The target is a nitroreductase from the Terrabacteria group of bacteria, or possibly one domain of that protein. Its binding site is made largely of loops, bordered by short stretches of helix and strand.

Target sequence: MLYGAEHVKAYEDSDGETGYDWGDQGAKILILTTVGRKSGEQRKNPLIFREVEGGYAIVSSNGGAPSHPAWHHNLLADPNVKVQIKGDRFAARARVATAEERAKIWPQMVEVWPDYDTYTTRTDREIPIVILERA

The starting design is a minibinder of 77 residues with four helices: NKYLELLEDLYADMDDQEEISEETLFQAYEAMRKLGAKDPEEYLVNYALMNKSKKEKKRVKKLMKRVKARYEKEARQ

Here is the predicted structure of the unmutated complex.
Amino acid sequence: MLYGAEHVKAYEDSDGETGYDWGDQGAKILILTTVGRKSGEQRKNPLIFREVEGGYAIVSSNGGAPSHPAWHHNLLADPNVKVQIKGDRFAARARVATAEERAKIWPQMVEVWPDYDTYTTRTDREIPIVILERA
Amino acid sequence: NKYLELLEDLYADMDDQEEISEETLFQAYEAMRKLGAKDPEEYLVNYALMNKSKKEKKRVKKLMKRVKARYEKEARQ
């Protein structure tokens, strides 16, 4: 499977023809671009997503590490982000899902990536869901 | 918790560094150990640095050996 910078490049170069489908459980990938909260430079991450009411859901899992991923903190500092889904590139506004939204969406994310439940066993932090809304 | 705040800052530093410094990596490793993670390499290489190139991730894996050894030596003191 593709990972990291190589995944982003392949995805961008092919409008998702390479890299959109992920794993064997139906996971789909978007490319999230955030502004680095220290550097101010663009940072890109290939993330599993699902379409939900009002936008696109992603999970700040960091594999169950004690801290949220860097891109989560970036979008808290500047919620104006860019998203690419296949050939569709658009501006979005990021927000953290409410507790009610999280409860509804979490099972949908586990459906395509069951390891999200495993990650919750590794940490005391509640792993957030972020909603990306088209700007 | 001061270790969580430190780790958040170190994640930002690592995300911004083209070539991860040994000191930043050591501080992140140490912070994770203080937070109770028994194998920080898993979290650092496979998740925190997931968006880095294969070359950089390979370099960091080699560097991790020195980081672990340094941590164990300092923990004994």

On the binder's first helix, Asp9 and Asp13 form salt bridges with target Lys38, while Asp15 and Asp16 pair with target Arg43. The second and third helices meet the target loop running from Asn62 to Ser67, and the binder segment from Met50 to Lys54 lies along the target's N-terminus. All structures here, and the effects of all mutations, come from computation and have not been measured.

The first mutant combines Y3D and D15E, and against the starting design it has a large predicted advantage. Binder position 3 makes no lasting contact with the target as either residue. At position 15, the longer glutamate still rests against target Arg43 and gains a hydrogen bond to Asn74, but gives up the aspartate's salt bridge and its contact with Ala70. The extra reach may help, although the two mutations cannot be separated here. Both are carried forward in the best design so far.

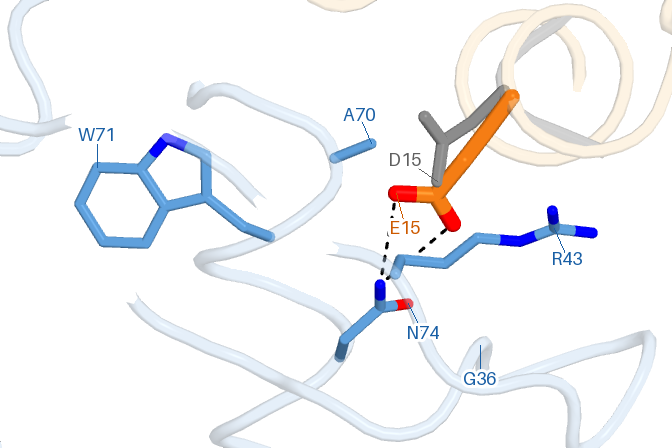
D15E near target Arg43, Ala70 and Asn74, with the old side chain in gray, the new one in orange and target residues in blue. In every panel, a dashed line is a polar contact in that particular model; the text goes by what most predictions agree on, which may be fewer bonds.

Relative to the best design so far, D9H is predicted to bind much worse. Binder Asp9 forms a salt bridge with target Lys38, whereas histidine manages only a backbone hydrogen bond to it. Histidine is mostly uncharged at neutral pH, so the lost charge pairing is the likely cause.

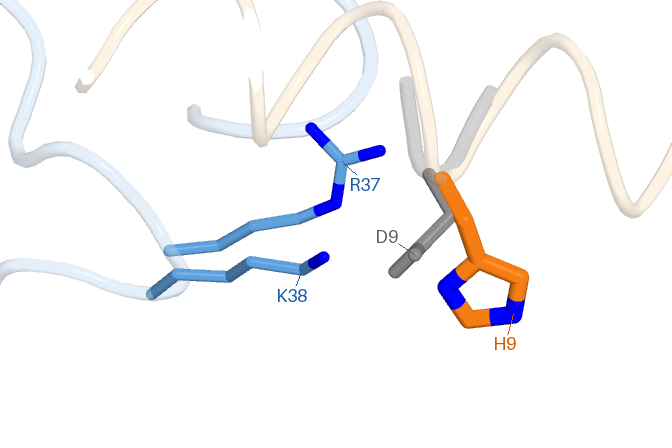
D9H beside target Arg37 and Lys38.

With D16Q, predicted affinity drops sharply. Binder Asp16 hydrogen-bonds to target Ser39 and forms a salt bridge with Arg43. Glutamine is longer and neutral, and either difference could upset that arrangement. The mutant cannot be placed reliably on the target, so its contacts are unknown.

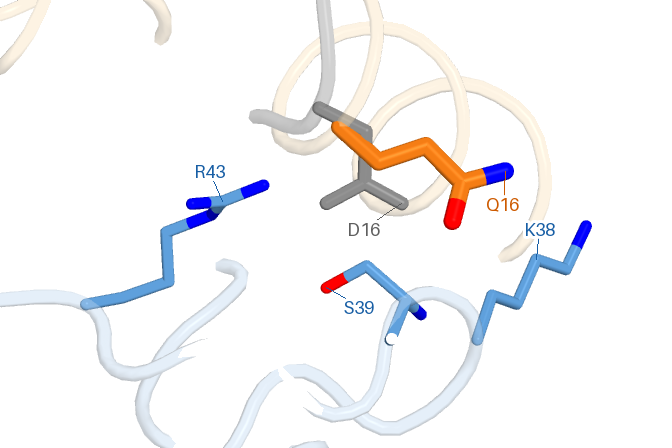
D16Q with target Lys38, Ser39 and Arg43.

Versus the best design so far, Q27K with K54I is expected to bind about equally well. Position 27, on the binder's second helix, stays clear of the target. At the start of the fourth helix, isoleucine leans on target Glu6 as the lysine does, suggesting that this contact needs no positive charge. Neither mutation is kept from this mutant.

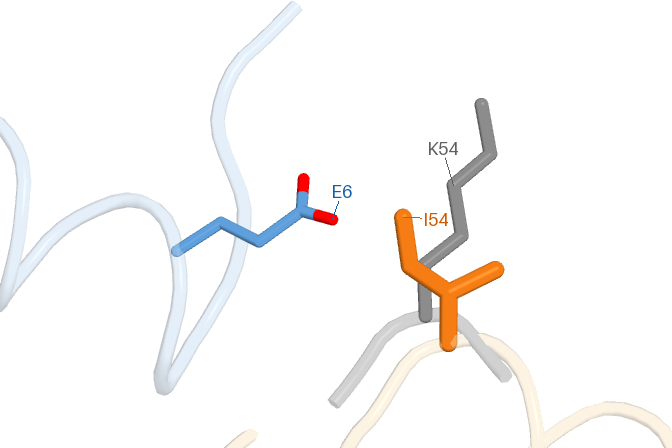
K54I next to target Glu6.

In the model, Y11I with N51S appears to impair binding severely. Binder Tyr11 hydrogen-bonds to target Asn62 and lies against Ser67 and Pro69, while isoleucine, shorter and without a hydroxyl, only grazes Ser67 and Ala70. Serine at binder position 51 loses the asparagine's hydrogen bond to the backbone of target Lys44. Either loss could be responsible.

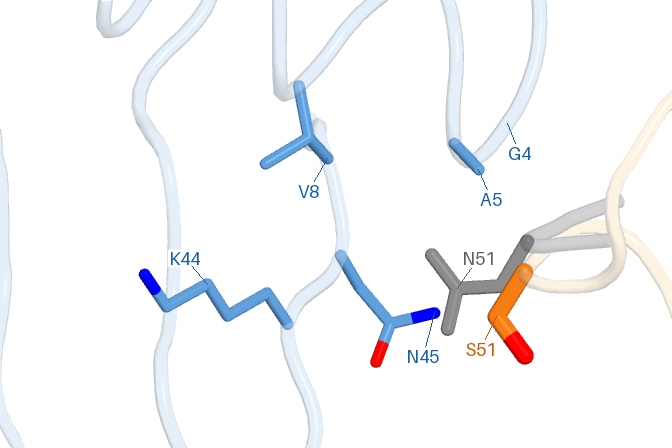
N51S among target Gly4, Ala5, Lys44 and Asn45.

On the next prediction, A31L, N51T and K54I together would make binding stronger. Binder position 31 remains out of contact, Thr51 loses the hydrogen bond to target Lys44, and Ile54 moves from target Glu6 to Tyr3. Elsewhere, binder Leu7 and Met32 settle against target Pro66, while Tyr47 leaves Asn62 and Gly63. A slightly different seating may explain the gain, but no single mutation can take the credit. The Lys44 bond looks dispensable, which points to binder Tyr11 as the costlier loss in the previous mutant. All three mutations are carried forward.

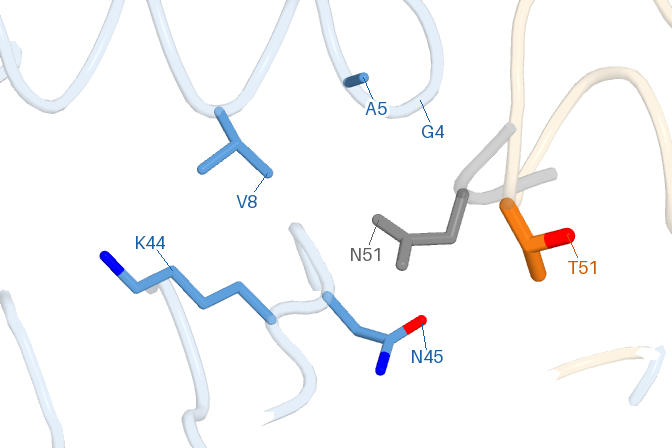
N51T with target Gly4, Ala5, Lys44 and Asn45.

Set against this new best design, K57Y has the predicted advantage and is also kept. Neither lysine nor tyrosine at this position on the binder's fourth helix holds a contact with the target. Nearby, binder Ile54 returns from target Tyr3 to Glu6 and makes a backbone hydrogen bond there. The benefit is presumably indirect, perhaps through how the helix sits.

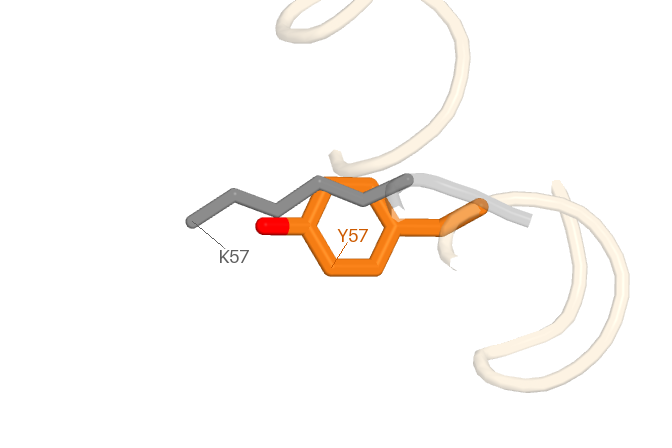
K57Y, with no target residue close enough to be drawn.

Relative to the best design so far, E15K with Y43F probably binds far worse, and the model finds no dependable placement for it. Binder Glu15 lies against target Arg43, where a lysine would put two positive charges together. Binder Tyr43 covers target Gly63, Gly64, Ala65 and Arg122, and phenylalanine removes only its hydroxyl. Charge repulsion is the more plausible explanation, though it is not tested alone.

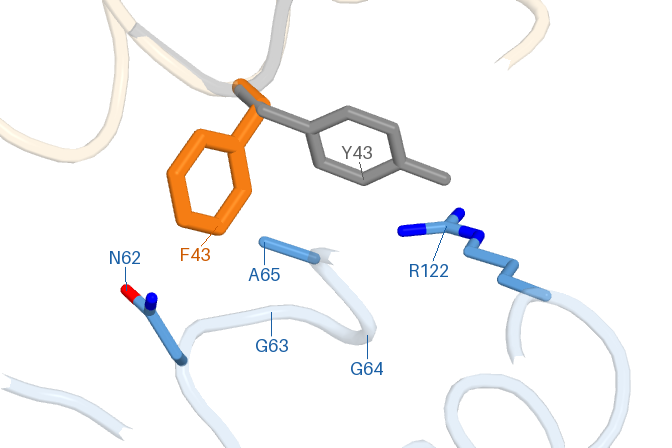
Y43F laid onto the earlier design's pose, with target Asn62 through Ala65 and Arg122.

Predicted affinity goes down with D13G. Glycine removes the salt bridge from binder position 13 to target Lys38 and makes no contact in its place. It also tends to destabilize helices, which may add to the cost. Binder Asp9 picks up a salt bridge with target Arg37, apparently without making up the difference.

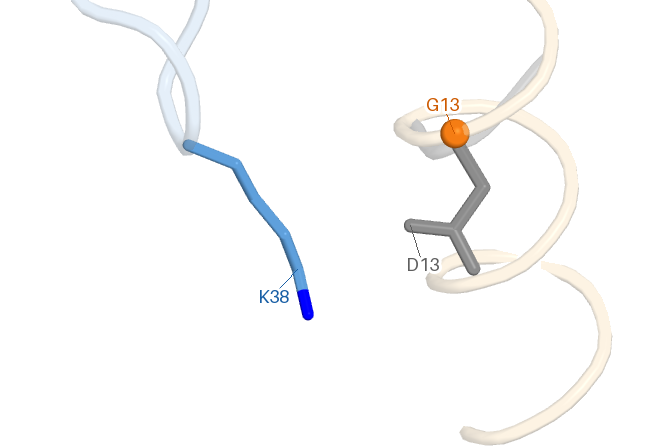
D13G beside target Lys38.

Versus the best design so far, D13W with K52I is modelled to bind much worse. Tryptophan, for all its size, finds no stable contact, and the salt bridge from binder position 13 to target Lys38 is again gone. In the binder's loop, Ile52 keeps the backbone hydrogen bond to target Ala5, but neighboring Ile54 loses hold of target Glu6. The result fits a need for an acid at position 13, though K52I may contribute.

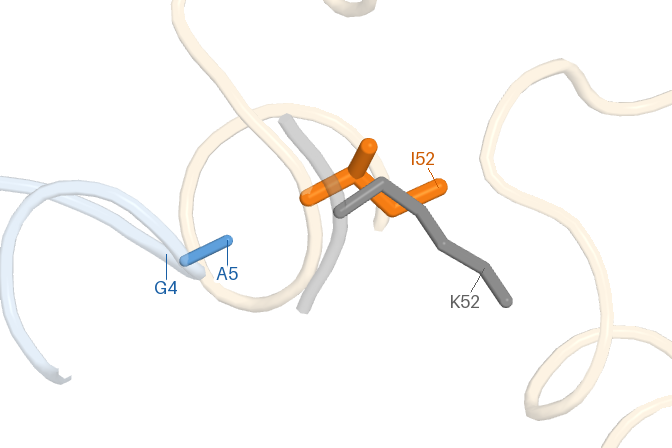
K52I alongside target Gly4 and Ala5.

M32K with A37V appears, by computation, to impair binding greatly, leaving no trustworthy model of the complex. Binder Met32, on the second helix, and Ala37, in the following loop, both touch target Pro66. Lysine would bring a charge to that nonpolar ring, and the branched valine could crowd it. Either might unseat the binder.

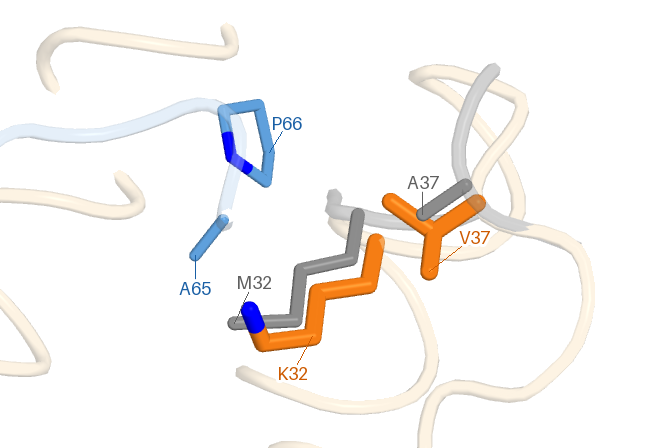
M32K and A37V around target Ala65 and Pro66.

On this prediction, Y11H with M50F would make binding much weaker. Binder His11 hydrogen-bonds to target Ser67 but lacks the tyrosine's bond to Asn62. Binder Phe50 keeps the methionine's contacts with target Tyr3 and Trp22 and adds a backbone hydrogen bond to Gly4. Position 11 is therefore the likelier source of the loss, although binder Met32 also slips off target Pro66.

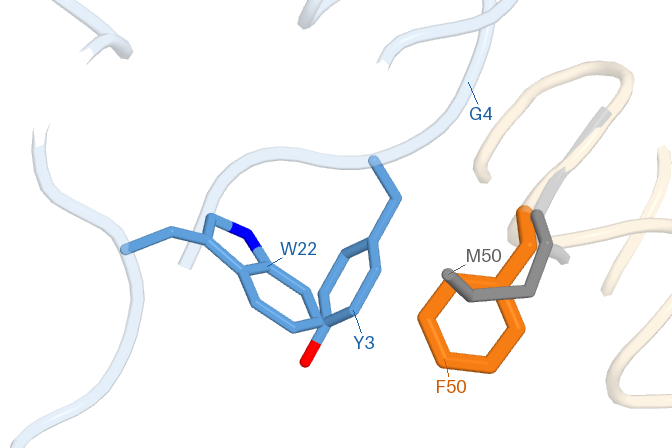
M50F with target Tyr3, Gly4 and Trp22.

E15D with L49A against the best design so far is a predicted tie, and neither mutation is kept. Binder Asp15 only brushes target Arg43 and Ala70 and loses the bond to Asn74. Binder Ala49 still touches target Tyr3 and adds a backbone hydrogen bond to Gly4, while binder Tyr47 gains contacts with target Pro69 and Ala70. Gains may offset losses, or either acid may serve at position 15. This is a reason not to credit D15E alone for the first mutant's gain.

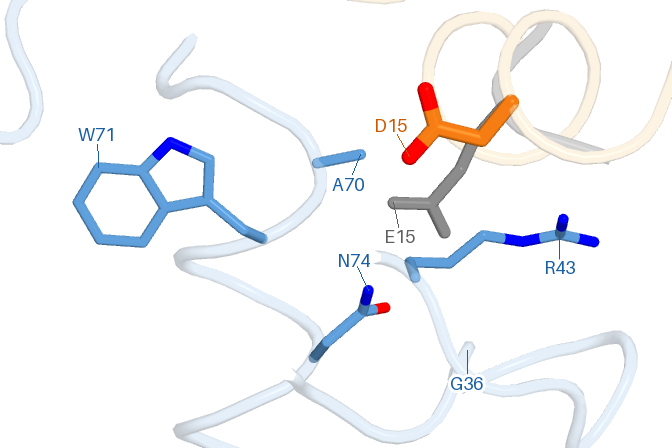
E15D near target Arg43, Ala70 and Asn74.

Relative to the best design so far, Y43I probably binds about the same, and the tyrosine stays. Isoleucine on the binder's third helix retains contact with target Ala65 but not with Gly63, Gly64 or Arg122. The ring and hydroxyl thus seem unnecessary, which strengthens the suspicion that E15K is the damaging half of its pairing with Y43F.

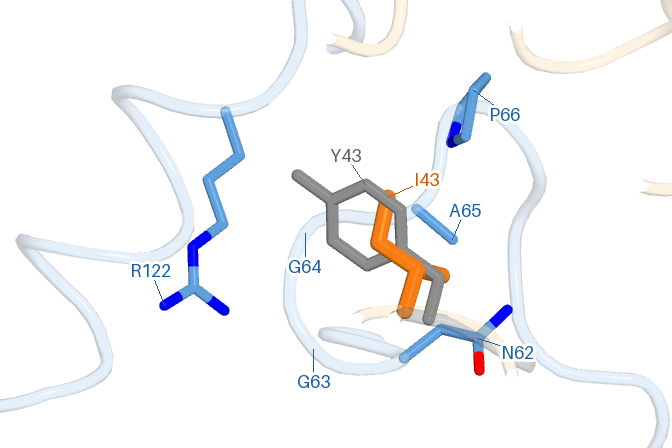
Y43I facing target Asn62 through Pro66 and Arg122.

For E15Y with L35A, computed affinity falls steeply. Binder Tyr15 keeps the contacts with target Arg43 and Ala70, and trades the bond to Asn74 for bonds to Asn45 and the Lys44 backbone. Binder Ala35 still touches target Pro66, while binder Asp9 switches from target Lys38 to Arg37. These contacts do not readily explain so large a drop. The missing negative charge or the smaller nonpolar side chain could each matter.

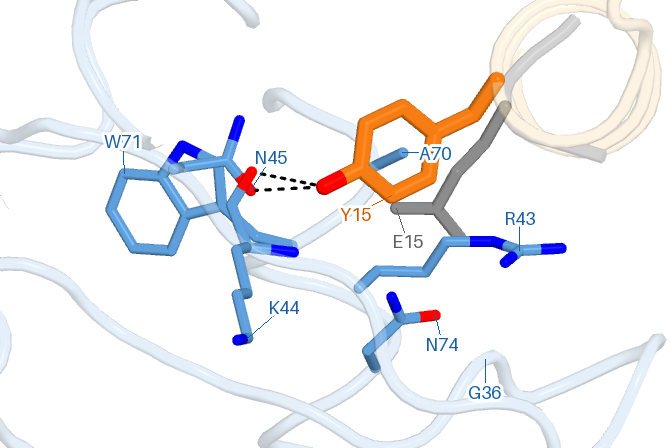
E15Y among target Arg43, Lys44, Asn45, Ala70 and Asn74.

Versus the best design so far, L7R with Y43S is predicted to bind far worse, with no convincing position on the target. Binder Leu7 sits against target Pro66 and Ser67, where a long, charged arginine is probably a poor fit. Serine at binder position 43 removes most of the bulk facing target Ala65. Tolerance of isoleucine there does not guarantee tolerance of something so small and polar, so both mutations remain suspect.

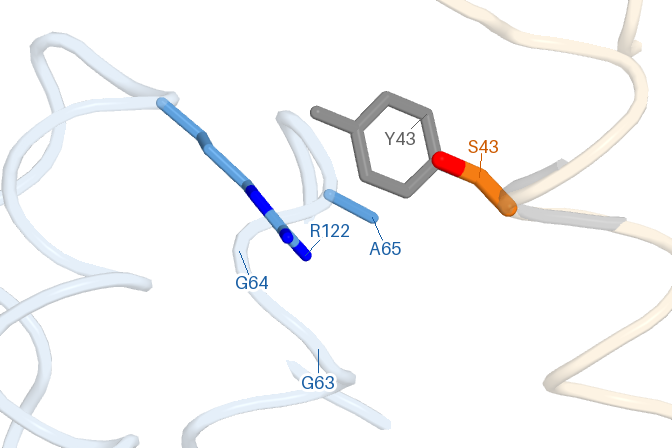
Y43S laid onto the earlier design's pose, with target Gly63, Gly64, Ala65 and Arg122.

D16N appears to impair binding in the model. Asparagine has nearly the shape of aspartate but no charge, making this a clean comparison. Binder Asn16 has just a hydrogen bond to target Arg43 in place of the salt bridge, and the bond to Ser39 disappears. Together with D16Q, this suggests that the negative charge itself matters.

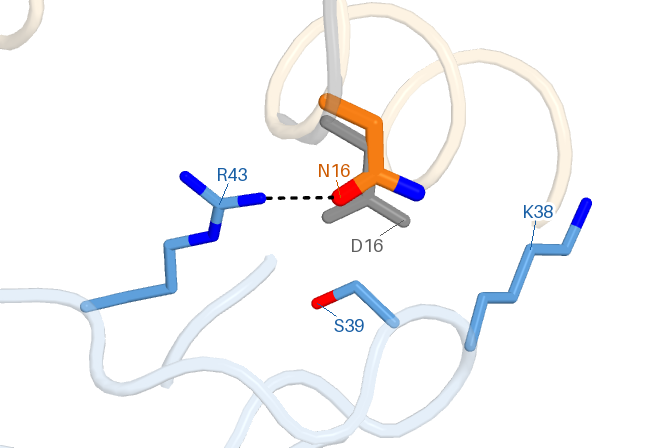
D16N with target Lys38, Ser39 and Arg43.

As predicted here, L7Y with Y11N would weaken binding greatly. Binder Tyr7 touches target Ser67 but loses the leucine's contact with Pro66. The short binder Asn11 no longer reaches target Asn62 and only skims His68, Pro69 and Ala70. As with isoleucine and histidine, replacing Tyr11 goes with losing the Asn62 bond, though each case includes a second mutation.

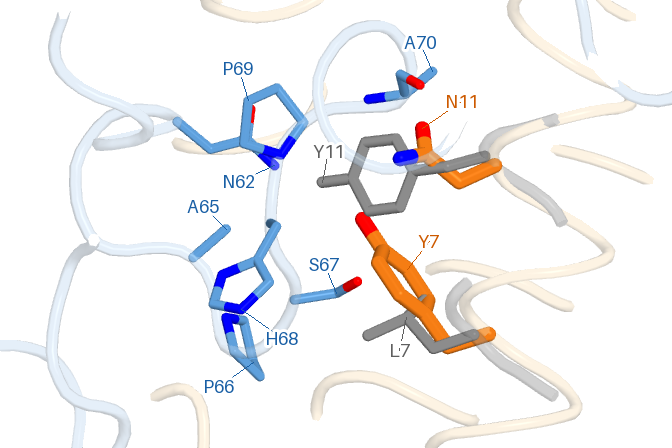
Y11N and L7Y along target Asn62 and Ala65 through Ala70.

L49V with S53F against the best design so far leaves the predicted advantage with the existing design. Binder Val49 stays against target Tyr3 and adds a backbone hydrogen bond to Gly4, and binder Phe53 contacts target Ala5 and Glu6 more fully than serine does. Binder Met50 loses target Tyr3 and Trp22, but that also happens in the tied mutant containing L49A, so the contacts leave the decline unexplained.

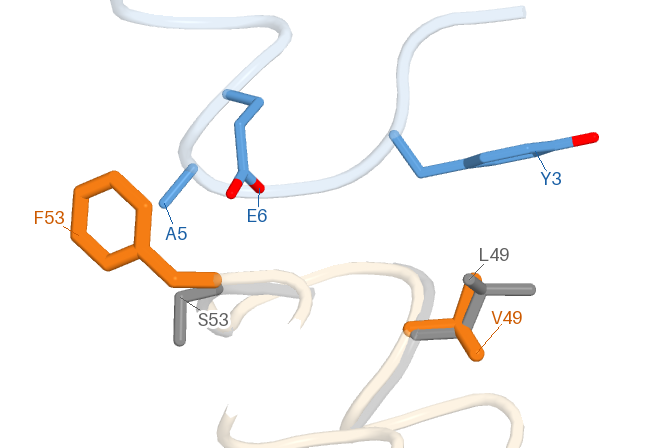
L49V and S53F near target Tyr3, Ala5 and Glu6.

The best design overall carries Y3D, D15E, A31L, N51T, K54I and K57Y. It is predicted to bind far better than the starting design, with a confidently modelled interface.

Final sequence: NKDLELLEDLYADMEDQEEISEETLFQAYELMRKLGAKDPEEYLVNYALMTKSIKEYKRVKKLMKRVKARYEKEARQ

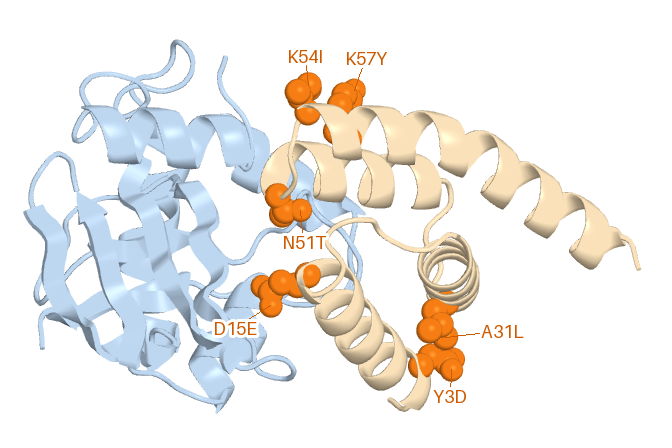
The whole final complex, with the target in pale blue, the binder in pale orange and side chains that differ from the start as orange spheres.

For this target, the predictions favor an acidic face on the binder's first helix. Single mutations give the firmest support to Asp9 and Asp13 opposite target Lys38, and to Asp16 opposite Ser39 and Arg43. Binder position 15 seems to accept either glutamate or aspartate. Neutral replacements along this face, and a positive charge beside target Arg43, are best avoided.

On the weaker evidence of paired mutations, the predictions also favor binder Tyr11 reaching target Asn62, and nonpolar Leu7, Met32, Leu35 and Ala37 around target Pro66, with no added charge or marked change in size. Binder position 43 accepts tyrosine or isoleucine against target Ala65. Along the target's N-terminus, the favored design uses Leu49 and Met50 for nonpolar contact and positions 52 and 54 for backbone hydrogen bonds, and extra bulk there brings no predicted gain in the combinations tried. Positions outside the interface also deserve attention, since Tyr57 improves predicted binding without a lasting contact of its own.